Client: The target is an HD domain-containing protein from an uncultured bacterium: MSNIVNQATEFAKAEYAKHDPMHRWDHVEQVMDMALYLEDFYRDETDPEVLRLAVIFHDIWYENYDEHADRSVDVAIDFLKIKSYPEEKIALVTRAMLDHSWPHRRRDWDSRTMEWKIIYDSDKFHLALSPSWYDKYFSQLYLPETKIKVQEKRNEILC

The starting design is a 63-residue minibinder: MTAKELLEERRKVVDEGGDPETYNLLRGQLDLVIEDMEPDSEERRRAKEDISAFIQAEIAARQ

Folding the sequences together gives this model.
């Protein structure tokens, strides 16, 4: 989409390649595919560049469970500052990357951005498709469009 | 399914060479099991430590 997104992608691919198998670029691609699908419903409420950068960086540091969200934000800030990305947009990227774990995700829900909600639903989408986990995680999805897509995909799987 | 059982399944899938959809599912299931634990419980702390140890071992094994 933009030069900064292309630069972040090249940088991020190298970093994700160092990770354990569960947190590599393939995961980022799956989240990105769903995030771009949801973006189409919320174009007036999203900055497409912020959304893409937040997805690219959201797990870029993953050496342990507790620190990965905060450390990934640090990596994003450092990269974007080196590229002279505007400070106000860096702040929007970091807000979209905020820790999605319970109880942190409920701490300031009303202040969460649309980019954050899109990324959360995109990250959890495949869990809601699981027969073992559907009832538990369908109600945790925030966006109606995600819920509709889950129902469509489950109907395809069950048929 | 417990956090320990999900970590054992992760080990098995990694050893066999799984696919991205399977990795994404197992990653998310473990996160959700941990999210159901009480925020300050010893059970939750240990589960997070066990995940982190798995991550470190996989990073080291691939260097």

How does it sit?

Consultant: Its second and third helices make most of the contacts, spanning the target's Pro21, Met22, Tyr65 and Trp133. Binder Arg27 forms a salt bridge with target Asp123. All structures and outcomes here are computed, with no experiment behind them.

Client: Take Asn24Glu, Leu32Ala and Pro39Val together. Asn24 hydrogen-bonds to target His27, Leu32 rests on target Leu127 and Tyr137, and Pro39 grazes target Trp102. Is this affinity-enhancing, reducing or neutral?

Consultant: Neutral, as predicted, so the start remains the incumbent. Glu24 keeps the hydrogen bond and reaches target His126, but nears the like charge of target Asp123. Ala32 keeps its neighbours, while Val39 has no lasting contact. Gains and losses may cancel.

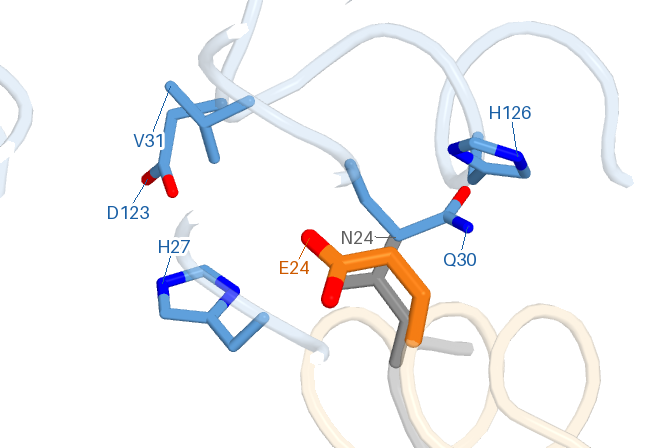
Asn24Glu near target His27, Gln30, Asp123 and His126, with the old side chain gray, the new one orange and target residues blue. Only one of the repeated predictions is pictured each time, with dashes for its possible hydrogen bonds; the text follows the consensus of the predictions, so the two can differ.

Client: Binder Pro20 lies against target Asp26. Is Pro20Trp predicted to bind more strongly?

Consultant: No, it appears weaker, and no reliable pose emerges. Proline may suit the beginning of this helix, where tryptophan could be too bulky.

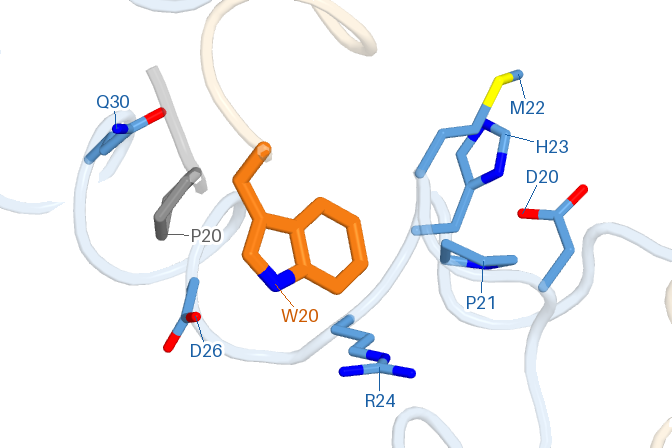
Pro20Trp near target Arg24, Asp26 and Gln30.

Client: Binder Asp36 pairs with target Lys136, Glu58 touches target Asp20 and Pro21, and Ile59 meets target Glu63. What is expected of Asp36Ile, Glu58Tyr and Ile59Gln together?

Consultant: Probably much diminished binding, with the placement uncertain. Isoleucine cannot keep the salt bridge, but no single mutation can be blamed.

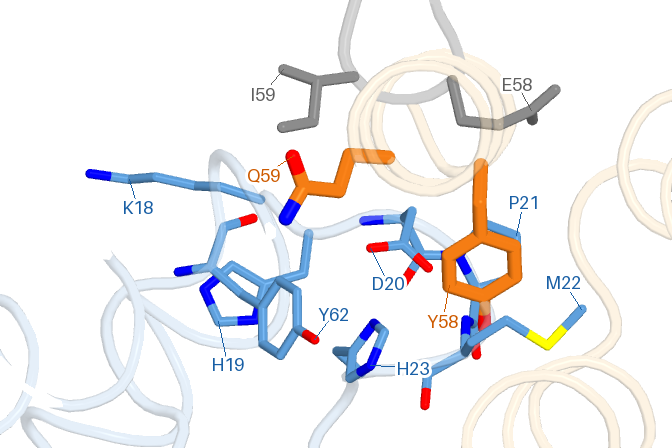
Ile59Gln and Glu58Tyr, overlaid on the incumbent's pose, near target His19, Asp20 and Pro21.

Client: Binder Pro20, Leu25 and Gln29 contact target Asp26, Leu127 and Trp133, respectively. Does a mutant with Pro20Gln, Leu25Met and Gln29Leu outperform the incumbent?

Consultant: No, it is predicted to underperform badly and has no dependable pose. Losing the proline may again matter, though the other mutations could contribute.

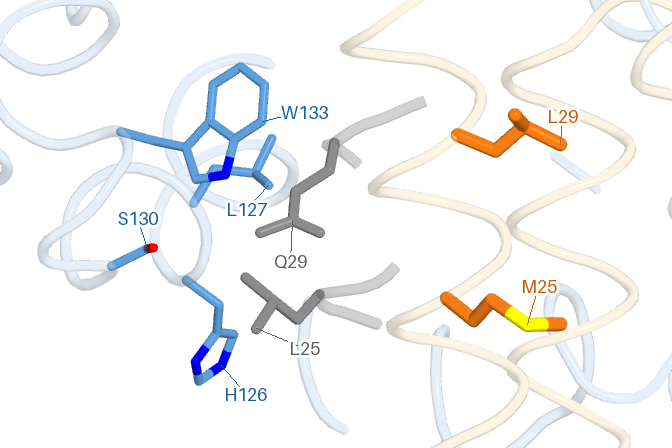
Gln29Leu and Leu25Met, overlaid on the incumbent's pose, near target Leu127 and Trp133.

Client: Binder Arg10 leans on target Met22. How would you categorise Arg10Tyr?

Consultant: Affinity-enhancing in the prediction, making it the new incumbent. Tyr10 covers target Pro21 and Met22 and hydrogen-bonds to target Asp20. The ring likely suits those nonpolar side chains, while its hydroxyl serves the neighbouring acid.

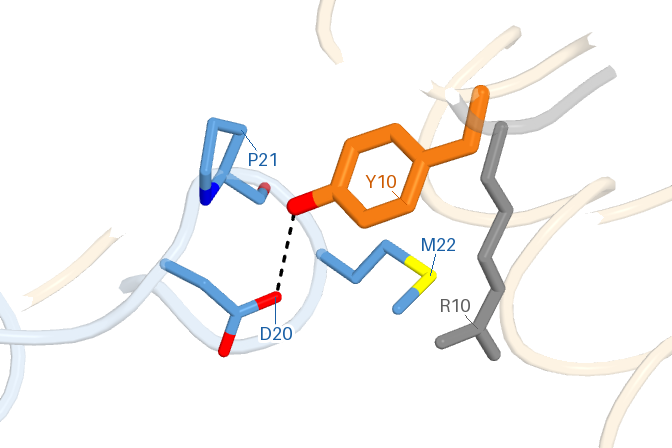
Arg10Tyr beside target Asp20, Pro21 and Met22.

Client: Binder Asn24 now hydrogen-bonds to target His27 and Gln30. Is Asn24Phe predicted to bind more strongly?

Consultant: Yes, it appears stronger, and it is carried forward. Phe24 gives up those bonds but nestles against target His27, Gln30, Phe125 and His126. Aromatic packing seems to be worth more here than the polar contacts offered by asparagine or glutamate.

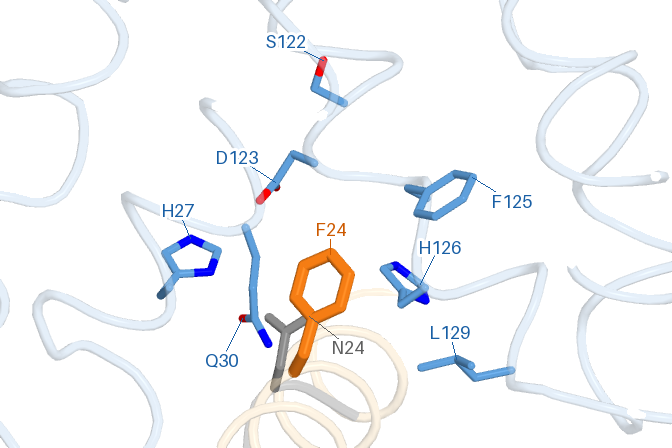
Asn24Phe among target His27, Gln30, Phe125 and His126.

Client: Binder Tyr10 bonds to target Asp20 and the Met22 backbone, Tyr23 covers target Pro21 and Met22, and Ile55 touches target Asp20, Tyr62 and Glu63. What is expected of Tyr10Phe, Tyr23Ala and Ile55Val together?

Consultant: Probably far weaker binding, with no trustworthy pose. A hydroxyl, a ring and a methyl group vanish around the same target loop, and their effects cannot be separated.

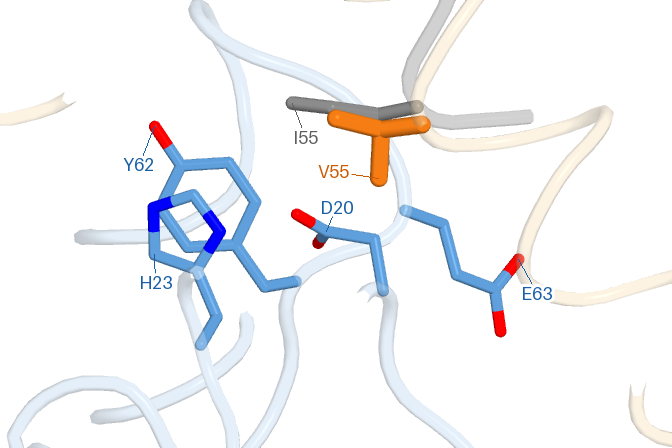
Ile55Val, overlaid on the incumbent's pose, near target Asp20, Tyr62 and Glu63.

Client: Binder Val14 only brushes target Pro21. Does Val14Ile outperform the incumbent?

Consultant: No, it falls far behind in predicted binding. Ile14 does settle against that proline, but binder Tyr10 loses both its contact there and its bond to target Asp20. In this setting, the larger residue may displace a more useful neighbour.

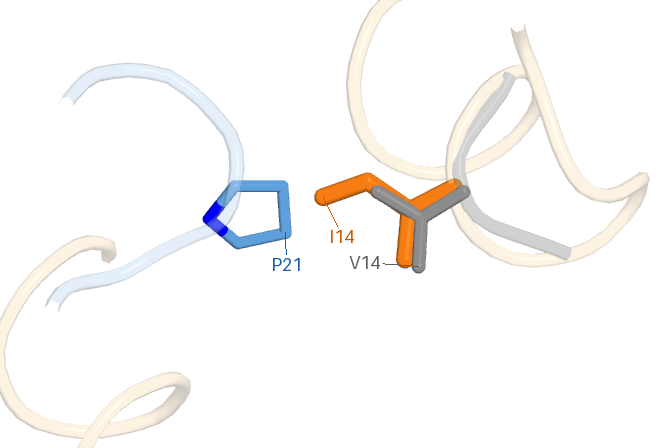
Val14Ile beside target Pro21.

Client: Binder Arg11 has no persistent contact with the target. Which category fits Arg11Gln?

Consultant: Strongly affinity-reducing, by prediction. Gln11 makes no lasting contact either, yet binder Phe24 loses target Phe125, and binder Glu21 and Leu25 lose target Leu129. Local contacts do not explain this; the arginine may support the binder's own fold.

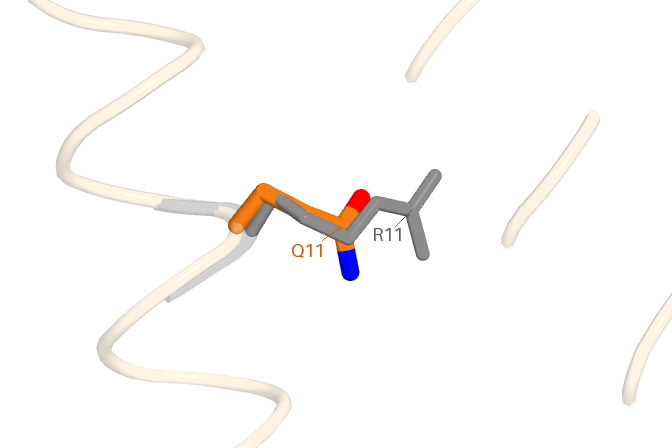
Arg11Gln, with no target residue close enough to draw.

Client: Binder Ile55 sits against target Asp20, Tyr62 and Glu63. Is Ile55Arg predicted to bind more strongly?

Consultant: No, it appears much weaker and cannot be placed with confidence. Nearby acids might seem to invite arginine, but the site may need isoleucine's particular size and nonpolar shape.

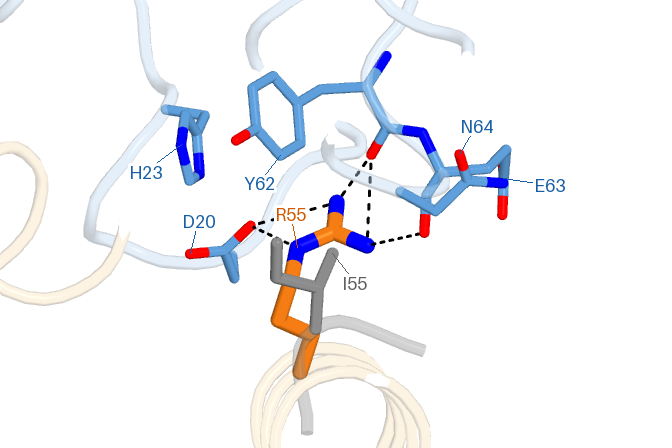
Ile55Arg near target Asp20, Tyr62 and Glu63.

Client: Binder Asp31 hydrogen-bonds to target Tyr65 and lies near target Asp123. What is the expected outcome of Asp31Glu?

Consultant: Probably unchanged binding, so the incumbent stays. Glu31 drops the hydrogen bond and remains near the like charge, while binder Glu35 gains contact with target Trp102. That bond seems dispensable.

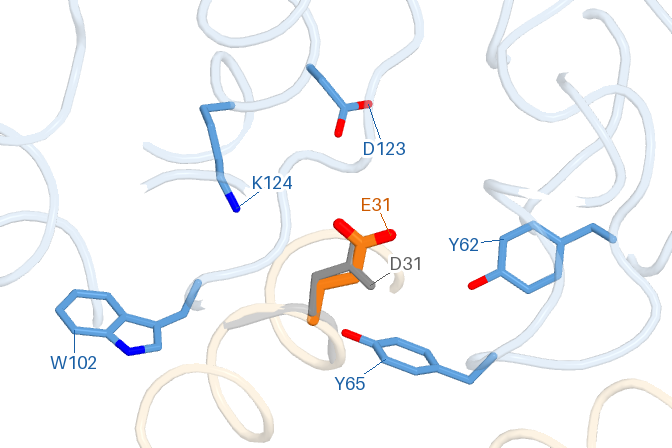
Asp31Glu near target Tyr65 and Asp123.

Client: Binder Val14 and Ile51 skim target Pro21 and Tyr65, respectively, and Gln56 bonds to the backbone of target Glu63. Does combining Val14Ile, Ile51Leu and Gln56Arg outperform the incumbent?

Consultant: Yes, it is predicted to, and all three are kept. Ile14 packs against the proline and Leu51 against the tyrosine, while Arg56 gives up the backbone bond and only grazes the target. Binder Tyr10 retains its bond to target Asp20 this time. Since Val14Ile alone fared badly, its effect apparently depends on its companions, and neither of those can be credited individually.

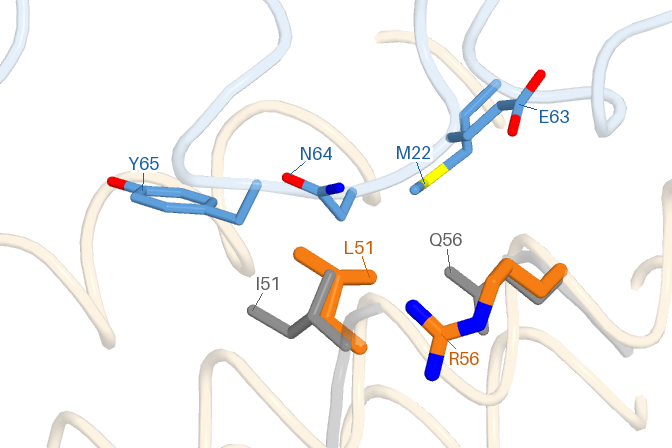
Gln56Arg and Ile51Leu near target Glu63, Asn64 and Tyr65.

Client: Binder Pro39, in a loop, now rests on target Trp102. How does Pro39Thr classify?

Consultant: As sharply affinity-reducing in the model, without a credible pose. Valine was tolerated in an earlier combination, so proline is not always required. Threonine's polarity may be unwelcome, or the contact may matter more in this design.

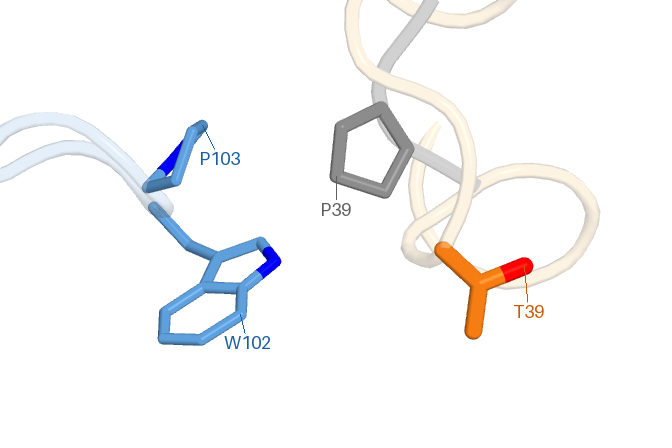
Pro39Thr, overlaid on the incumbent's pose, near target Trp102 and Pro103.

Client: Binder Tyr23 lies over target Pro21 and Met22. Is Tyr23Lys predicted to bind more strongly?

Consultant: No, it appears far weaker, and its placement is unresolved. A flexible, charged chain probably cannot replace a ring on this nonpolar patch, which also fits the earlier mutant containing Tyr23Ala.

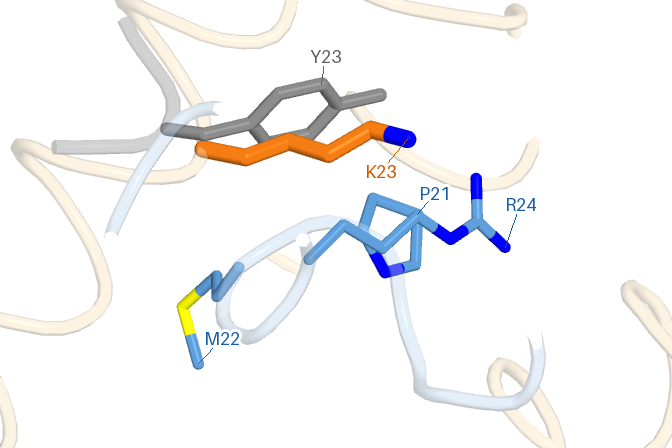
Tyr23Lys, overlaid on the incumbent's pose, near target Pro21, Met22 and Arg24.

Client: Binder Glu35 contacts target Trp102. What should we expect from Glu35Arg?

Consultant: Probably greatly diminished binding, with no convincing pose. Target Arg105 and Lys124 are close by and could repel a positive charge.

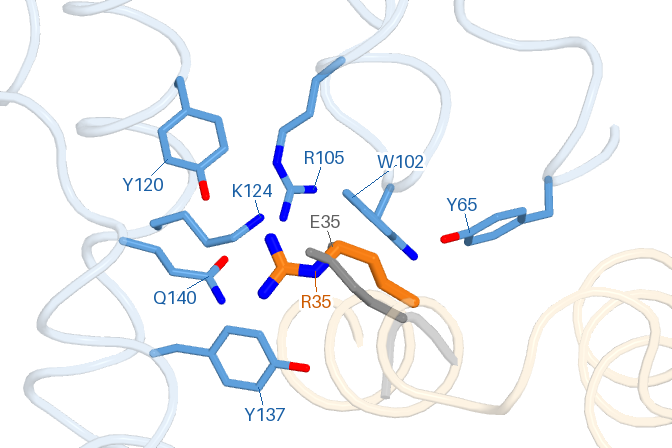
Glu35Arg, overlaid on the incumbent's pose, near target Trp102, Arg105 and Lys124.

Client: Does Glu35Met, replacing the same glutamate against target Trp102, outperform the incumbent?

Consultant: No, it is predicted to do far worse, again without a settled pose. Methionine is uncharged, so repulsion alone cannot explain both results. The acid itself likely suits these basic surroundings.

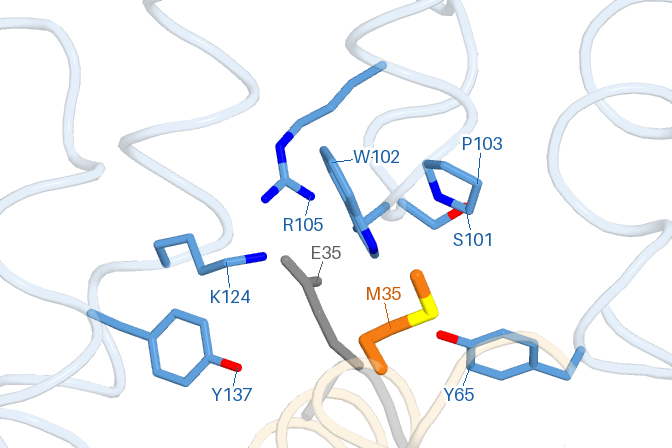
Glu35Met, overlaid on the incumbent's pose, near target Trp102, Arg105 and Lys124.

Client: Which design is best overall?

Consultant: The one carrying Arg10Tyr, Val14Ile, Asn24Phe, Ile51Leu and Gln56Arg. It has a confidently modelled interface and is predicted to bind far better than the start: MTAKELLEEYRKVIDEGGDPETYFLLRGQLDLVIEDMEPDSEERRRAKEDLSAFIRAEIAARQ

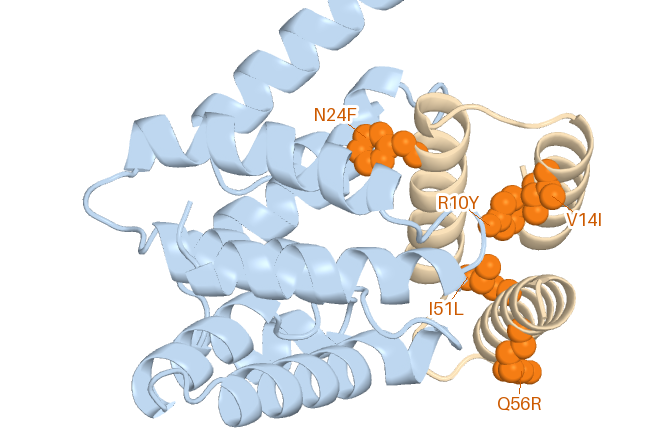
The final complex, with the target pale blue, the binder pale orange and the mutated side chains as orange spheres.

Client: What does this target want from a binder?

Consultant: The predictions favor aromatic rings at binder positions 10 and 23 over target Pro21 and Met22, with a hydroxyl at 10 for target Asp20. They favor another ring at 24, against target His27, Phe125 and His126, along with isoleucine at 55 and an acid at 35. Ile14, Leu51 and Arg56 are supported only as a set.

Binder Arg27, Asp36 and Lys48 supply modelled salt bridges to target Asp123, Lys136 and Asp66, respectively, though none was changed alone. The predictions argue against positive charges at binder positions 23, 35 and 55, tryptophan at 20 and threonine at 39. They also favor keeping binder Arg11, even though it has no steady contact with the target.